# Side-chain swaps in a minibinder against a bacterial corrinoid adenosyltransferase

The starting design is a 68-residue minibinder set against a bacterial corrinoid adenosyltransferase.

Target: MKLFNKKGDEGYTSMLYGQRIRKSDPRPETYGTLDEANSTLGFARALSRNERVKEIIYKVQEMLFVIGGELATDPKDYGKLKKKIEEEDIQELQNLIEEMEDKIKLPKSFIIPGTSLASASLDMARTIIRRGERRAVGLKEDNILLNDKILAYLNRSADLIFTLARYEESPDGGDI

Starting design: MKAWKVPASSMDNPIDAINNAEELDDDDAEDAEDVLARFEGVSIIPIAESDDYDFYLVGPDTLVIVEK

This is the structural model for those sequences.
């Protein structure tokens, strides 16, 4: 692989395998949003005092990086990726949602984020993931999304993060 | 064998990041498995390859690049 070293001063960036594109291209806009979500999840993981919540955040962060790699890869190089989002990754999120829902009573009404630093940061990450999902839908509409499973993953991950935030607010969620 | 550790904060220009990266000081390492052995208790995901490098995600925040 030959990567073109390009300074960001000119408003261009390189995709994973060296393709030059504008920073305003919808692909770097999308994976940049997921990078922001990942950083916010890192903040939440540092604040969480519950080891299971930290483990789950960690897994989501790893998969968001995998998604970023898929989005940052030109179609001609896509076969060089060793990990792509698959159905089993989505099923894992569903299993985690069910695990955590069994431990809490989810609210039936609107909630206002802010009960704790950990839960607030999780709620912030959730909204950023939802923004990234909207941008990825845009990629699909433009026929440049190479893996539609990314949409399901992002949608389901937002649900999981909502549930984690509620768990952090519960008495049991804060005690581990 | 040559390897580098960089933050996994962005997927653009990972090879350019090597120029400013922490070089993994392991002259005794004979393959990628030897280099990666230092990362205990974290997941290691091989994520990509090129002609010259293999790329590994080590936990949620670290990319390890290993020269082939």
């Amino acid at each position: 692989m030959k990567l073109f070293n390009k300074k960001g001063d000119e408003g261009y960036t390189s995709m994973l395998y060296g393709q030059r594109i504008r920073k305003s291209d919808p692909r770097p806009e999308t994976y940049g949003t997921l990078d922001e979500a990942n950083s916010t999840l890192g903040f939440a993981r540092a604040l969480s005092r519950n080891e299971r919540v930290k483990e789950i955040i960690y897994k989501v962060q790893e998969m968001l990086f995998v998604i970023g790699g898929e989005l940052a890869t030109d179609p001609k190089d896509y076969g060089k990726l060793k990990k792509k989002i698959e159905e089993e990754d989505i099923q894992e999120l569903q299993n985690l949602i069910e695990e955590m829902e069994d431990k809490i009573k989810l609210p039936k009404s609107f909630i206002i984020p802010g009960t704790s630093l950990a839960s607030a940061s999780l709620d912030m990450a959730r909204t950023i993931i939802r923004r990234g999902e909207r941008r990825a839908v845009g990629l699909k509409e433009d026929n440049i999304l190479l893996n539609d499973k990314i949409l399901a993953y992002l949608n389901r991950s937002a649900d999981l993060i909502f549930t984690l935030a509620r768990y952090e607010e519960s008495p049991d969620g804060g005690d581990i | 064998m040559k390897a580098w550790k960089v933050p996994a904060s962005s997927m653009d220009n990972p090879i350019d990041a090597i120029n400013n990266a922490e070089e993994l000081d392991d002259d005794d390492a004979e393959d990628a498995e030897d280099v990666l052995a230092r990362f205990e208790g974290v997941s290691i995901i091989p994520i990509a390859e090129s002609d010259d490098y293999d790329f590994y995600l080590v936990g949620p925040d670290t990319l390890v690049i290993v020269e082939k």

Binder A8, M11, I47, L57 and L63 gather around F65, on a target helix. Nearby, binder S43 hydrogen-bonds to target E62, I45 lies against E62 and K83, and P60 rests on Y58 and Q61. The binder's second strand pairs with the backbone of target K82 through I47, while E49 forms a salt bridge with that lysine. In the binder's first helix, D12 and P14 reach target T13 and L16.

All structures and binding changes here are computed, not measured, and come from a structure prediction model's assessment of each interface. Each step is compared with the reference, the best design up to that point.

## Step 1: I18->L

With I18->L, computed binding goes down. Binder I18, in the first helix, has no lasting contact with the target, and the leucine variant cannot be placed reliably. The contacts do not explain the loss.

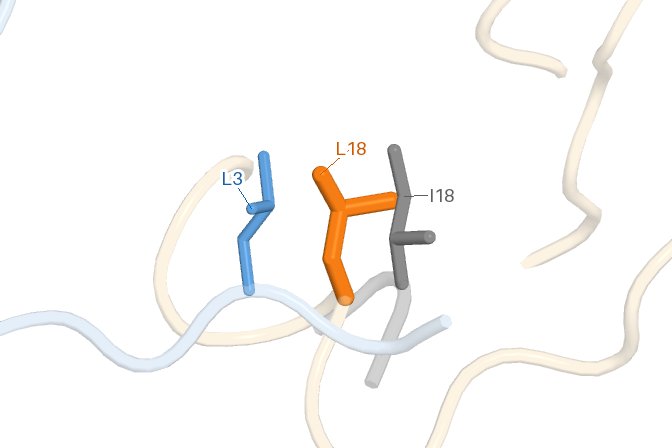
The I18->L swap near target L3, with the old side chain gray, the new one orange and target residues blue. Throughout, dashed lines are the polar contacts of just the one model drawn; the text counts only contacts that most of the models share.

## Step 2: P46->K and F55->Y

Together, P46->K and F55->Y are predicted to be deleterious. Binder P46, in the second strand, grazes target K82 and K83, while F55, in the third, makes no stable contact. The variant's placement is uncertain. An added lysine might repel the target's lysines, but neither swap is isolated.

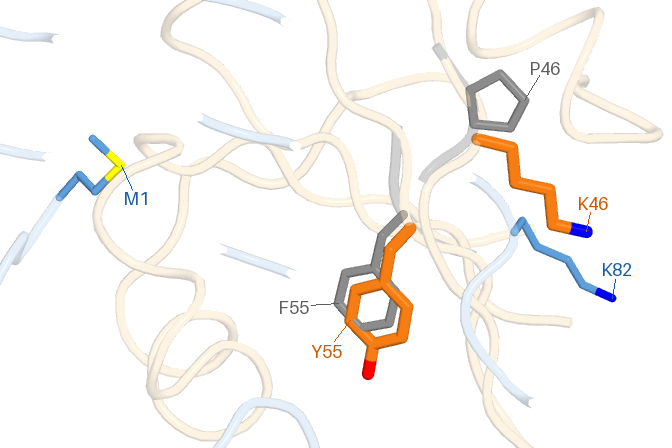
P46->K and F55->Y, shown with target M1 and K82.

## Step 3: P60->R

P60->R lowers computed binding. The binder's loop proline lies against target Y58 and Q61, and with a long, flexible arginine there the model finds no dependable arrangement.

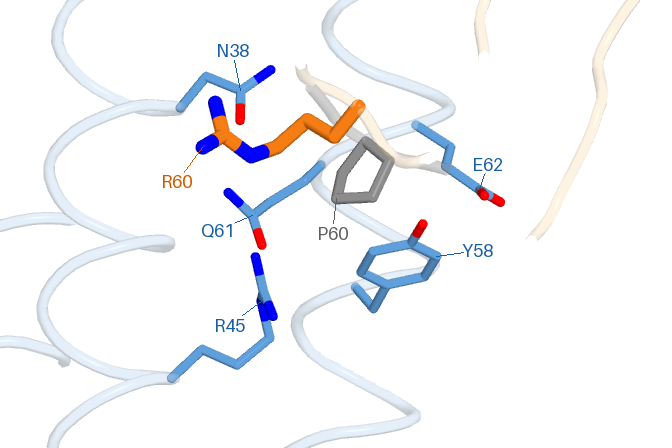
P60->R among target N38, R45, Y58, Q61 and E62.

## Step 4: P60->E

P60->E is predicted to be deleterious, and again the binder has no clear placement. Since both charges fare worse, the site probably values proline's compact, nonpolar ring or its restraint on the loop.

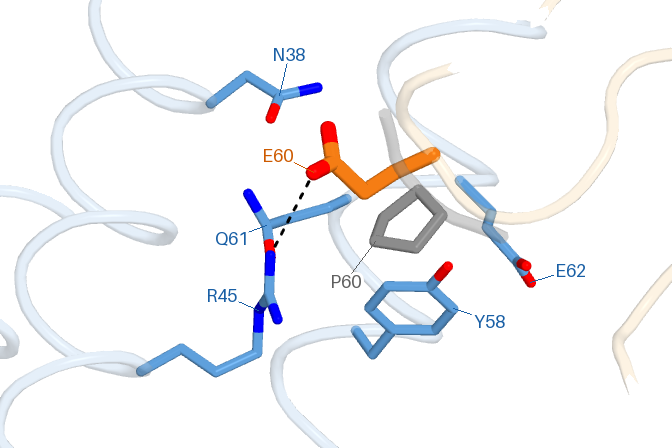
P60->E among target N38, R45, Y58, Q61 and E62.

## Step 5: A8->F

After A8->F, computed binding goes up. This binder loop position touches target F65 before and after, but an aromatic ring offers far more nonpolar surface than a methyl group, which likely helps. Binder M11 gains a backbone hydrogen bond to target D35, and binder N19 bonds to the backbone of target G18, although the E49 salt bridge disappears. F8 is carried forward in the new reference.

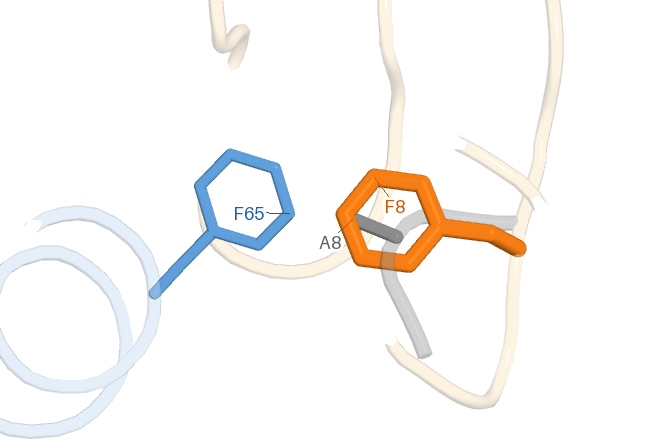
A8->F beside target F65.

## Step 6: P46->W

P46->W sends computed binding sharply down. The binder's proline only brushes target K82 and K83, yet the tryptophan variant has no trustworthy pose. Both variants that remove this proline do worse, so it may shape the strand for pairing.

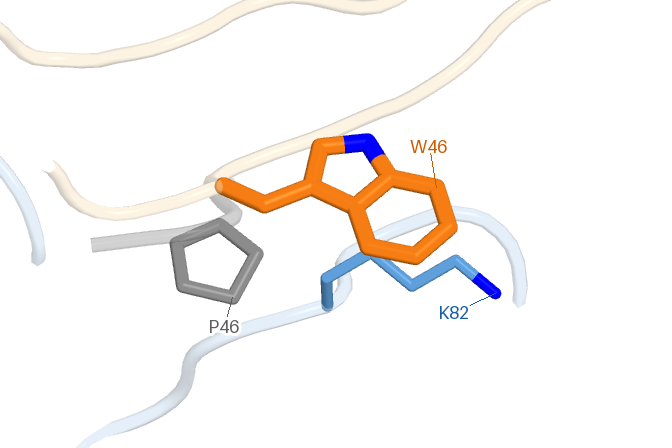
P46->W beside target K82.

## Step 7: D28->G

The swap D28->G is predicted to be strongly deleterious. Binder D28 sits in a loop without regular target contact, and the variant's position is unresolved. Glycine may loosen the fold, but the contacts offer no explanation.

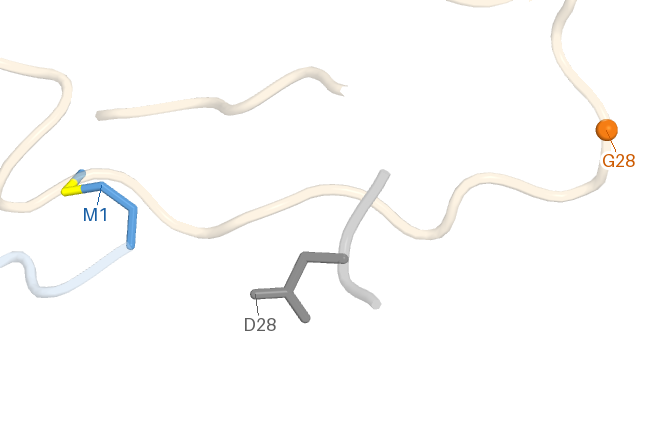
D28->G near target M1, with the variant overlaid on the reference pose.

## Step 8: M11->K

For M11->K, computed binding drops steeply. Binder M11, in the first helix, nestles against target D35, L64 and F65. Lysine might seem a partner for D35, but no reliable complex emerges, perhaps because it brings charge to a largely nonpolar spot.

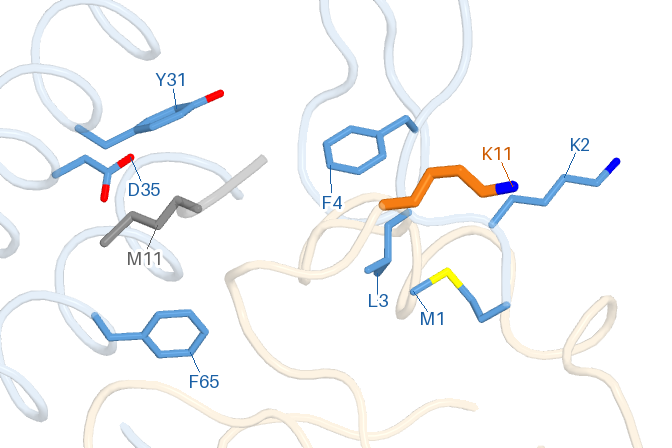
M11->K overlaid on the reference pose, near target L3, F4, Y31, D35 and F65.

## Step 9: V6->T and S9->G

Combining V6->T with S9->G is predicted to be highly deleterious. Binder V6, in the first strand, has no consistent target contact, and loop residue S9 skims target D35 and S39. The variant cannot be positioned with confidence. A more polar strand or a looser loop could be responsible.

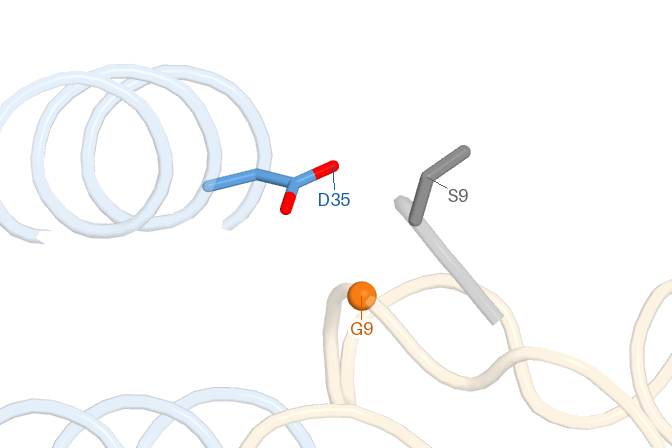
S9->G near target D35, with the variant overlaid on the reference pose.

## Step 10: I45->W

With I45->W, computed binding falls a long way. Binder I45 fits against target E62 and K83, and tryptophan leaves the pose in doubt. Its broad ring may be too large for a space that suits a branched, strand-favoring residue.

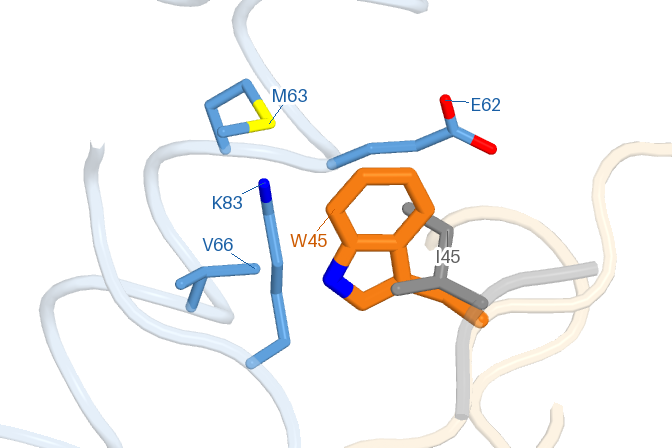
I45->W among target E62, M63, V66 and K83.

## Step 11: A48->G

A48->G brings a large fall in computed binding. Binder A48 makes only glancing contact with target Y17, K80, L81 and K82, and the glycine variant has no settled placement. Added flexibility may weaken the strand that pairs with the target.

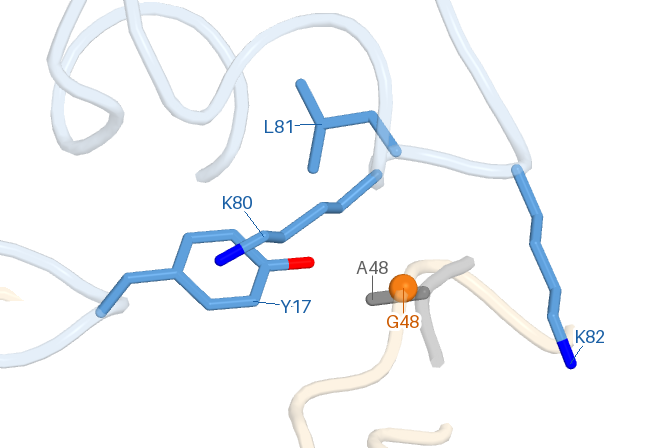
A48->G beside target Y17, K80, L81 and K82.

## Step 12: A17->M and L57->I

The pair A17->M and L57->I is predicted to be strongly deleterious. Binder A17, in the first helix, hardly reaches target M1, whereas L57, in the third strand, presses on E62 and F65. No dependable pose remains. Shifting leucine's branch could spoil that fit, though the methionine may also contribute.

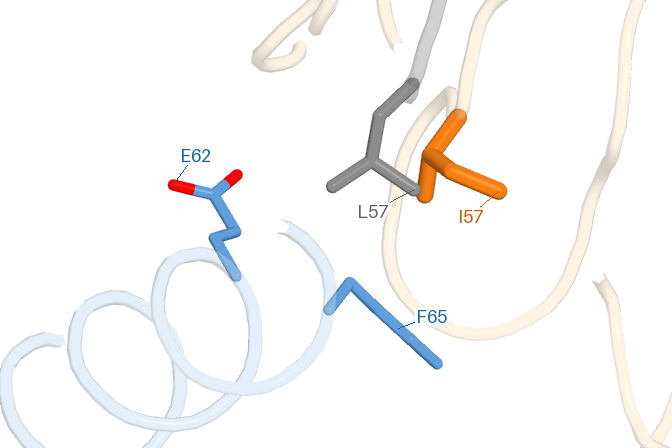
L57->I beside target E62 and F65.

## Step 13: G59->D

Computed binding under G59->D goes far down. Binder G59 lies in a loop just within reach of target Y58 and E62, and the variant's placement is unclear. Aspartate could repel E62 or disfavor a turn that glycine makes easily.

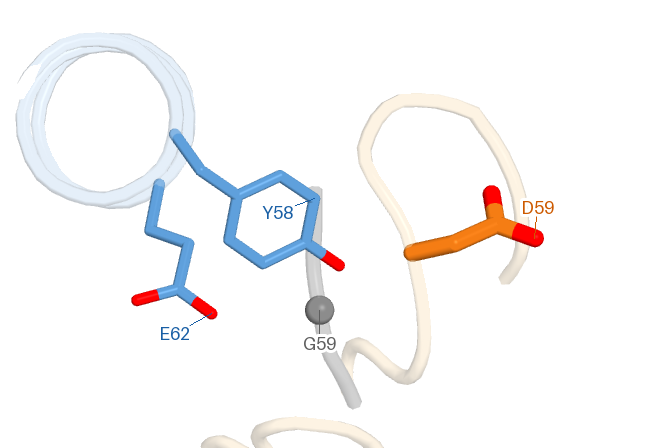
G59->D beside target Y58 and E62.

## Step 14: M11->D and D16->H

M11->D with D16->H is predicted to be very deleterious. Binder D16, in the first helix, has no persistent contact, while M11 lies on target D35, L64 and F65. The variant yields no reliable complex. The result agrees with step 8 in suggesting that charge suits position 11 poorly, but the histidine's share is unknown.

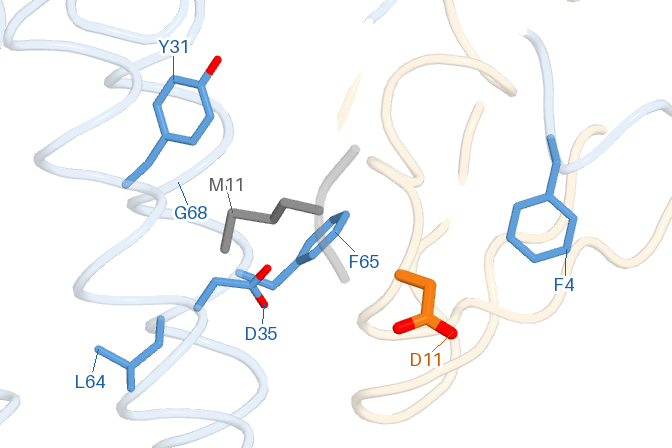
M11->D overlaid on the reference pose, near target Y31, D35, L64 and F65.

## Step 15: P14->L

P14->L sends computed binding sharply up. In the reference, binder P14 rests on target F65, and leucine keeps that contact. It plausibly covers the ring better and, by restoring a backbone NH, may ease the first helix into place. Binder I15, N19 and I45 gain packing on target A72, L16 and V66, respectively. The bond from N19 to target G18 and the contact of L57 with target E62 are lost. L14 joins F8 in the reference.

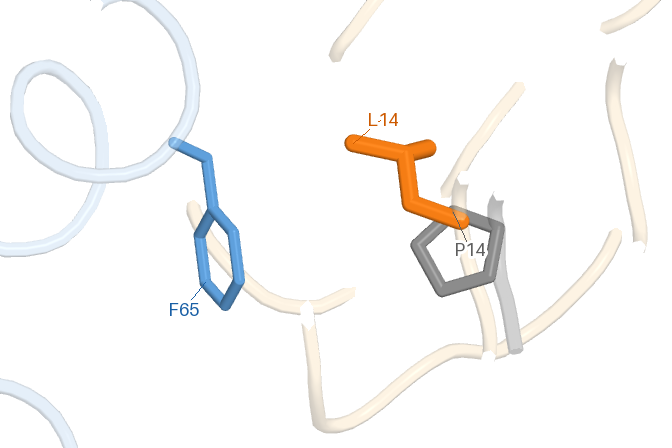
P14->L beside target F65.

## Step 16: F8->P and I47->F

Making F8->P and I47->F together is predicted to be neutral. Proline still touches target F65. At binder position 47, phenylalanine keeps isoleucine's contact with target V66, reaches G69, and pairs its backbone with K83 as well as K82. Binder A48 and D61 also pick up target L81 and Y58, respectively. Gains here might offset the lost ring at position 8, or both swaps may matter little. Neither is kept.

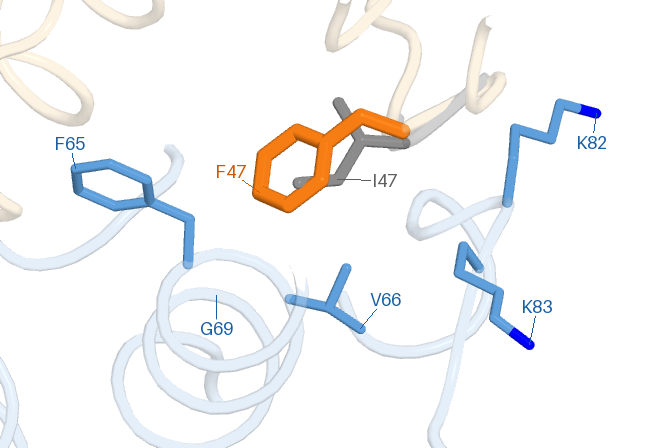
I47->F among target F65, V66, G69, K82 and K83.

## Step 17: L14->F and A17->L

With L14->F and A17->L, computed binding stays about level. Binder F14 only skims target L16, F65 and G69, where leucine sat firmly on F65, while binder L17 settles against target M1. Binder L57 regains target E62, but I45 leaves V66 and P46 loses a backbone bond to K83. These shifts may cancel, and the reference stands.

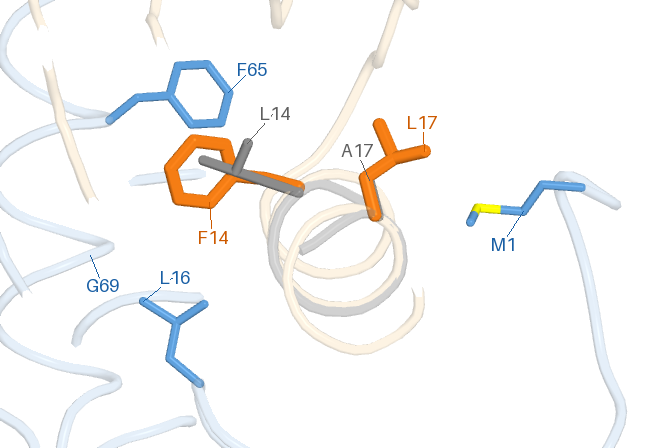
L14->F and A17->L with target M1, L16, F65 and G69.

## Step 18: I18->L and I47->W

Pairing I18->L with I47->W is predicted to be beneficial. Binder I18 by now touches target L16, and leucine extends that contact to Y17. Tryptophan trades target V66 for L16 and pairs its backbone with both K82 and K83. Binder M11 gains target G69 and N19 recovers its bond to G18, while the packing gained by I15, N19 and I45 in step 15 is lost.

The two swaps may enclose target L16 together. I18->L alone lowered computed binding in step 1, but in a different background, so neither swap can take the credit. Both are kept.

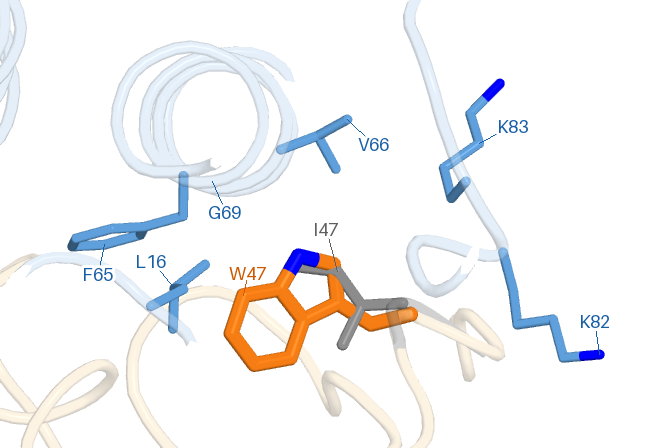
I47->W among target L16, F65, V66, G69, K82 and K83.

## The resulting design

The best design overall carries A8->F, P14->L, I18->L and I47->W. Its computed binding is far above that of the start, and its interface is predicted with confidence.

Final design: MKAWKVPFSSMDNLIDALNNAEELDDDDAEDAEDVLARFEGVSIIPWAESDDYDFYLVGPDTLVIVEK

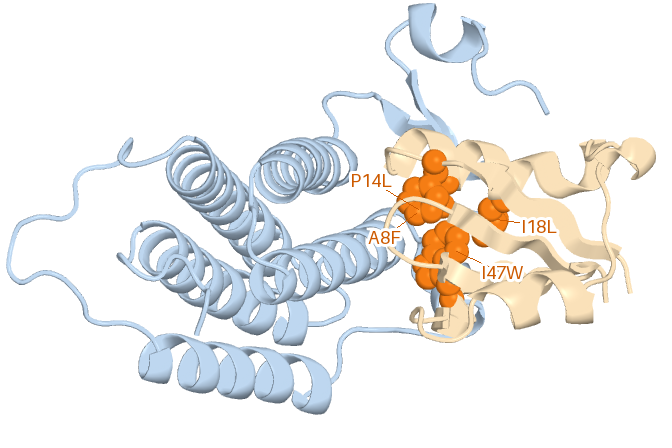
The whole final complex, with the target pale blue, the binder pale orange and side chains that differ from the start as orange spheres.

## What the target wants

The predictions favor nonpolar cover for target F65, supplied by binder F8, M11, L14 and P60. Phenylalanine at 8 and leucine at 14 are the individually supported gains, although other residues there are tolerated in paired swaps. A second patch, at target L16 and Y17, suits the combination of binder L18 and W47, with I15 alongside.

Polar contacts frame this packing. Binder W47 and E49 pair with the backbone of target K80, K82 and K83, binder N19 bonds to the backbone of target M15, Y17 and G18, and binder S43 and G59 bond to target E62.

The predictions favor keeping binder I45, P46, G59 and P60, and avoiding charge at 11, 59 and 60, tryptophan at 45 or 46, and glycine at 28 or 48. Even positions with little target contact can be costly to change.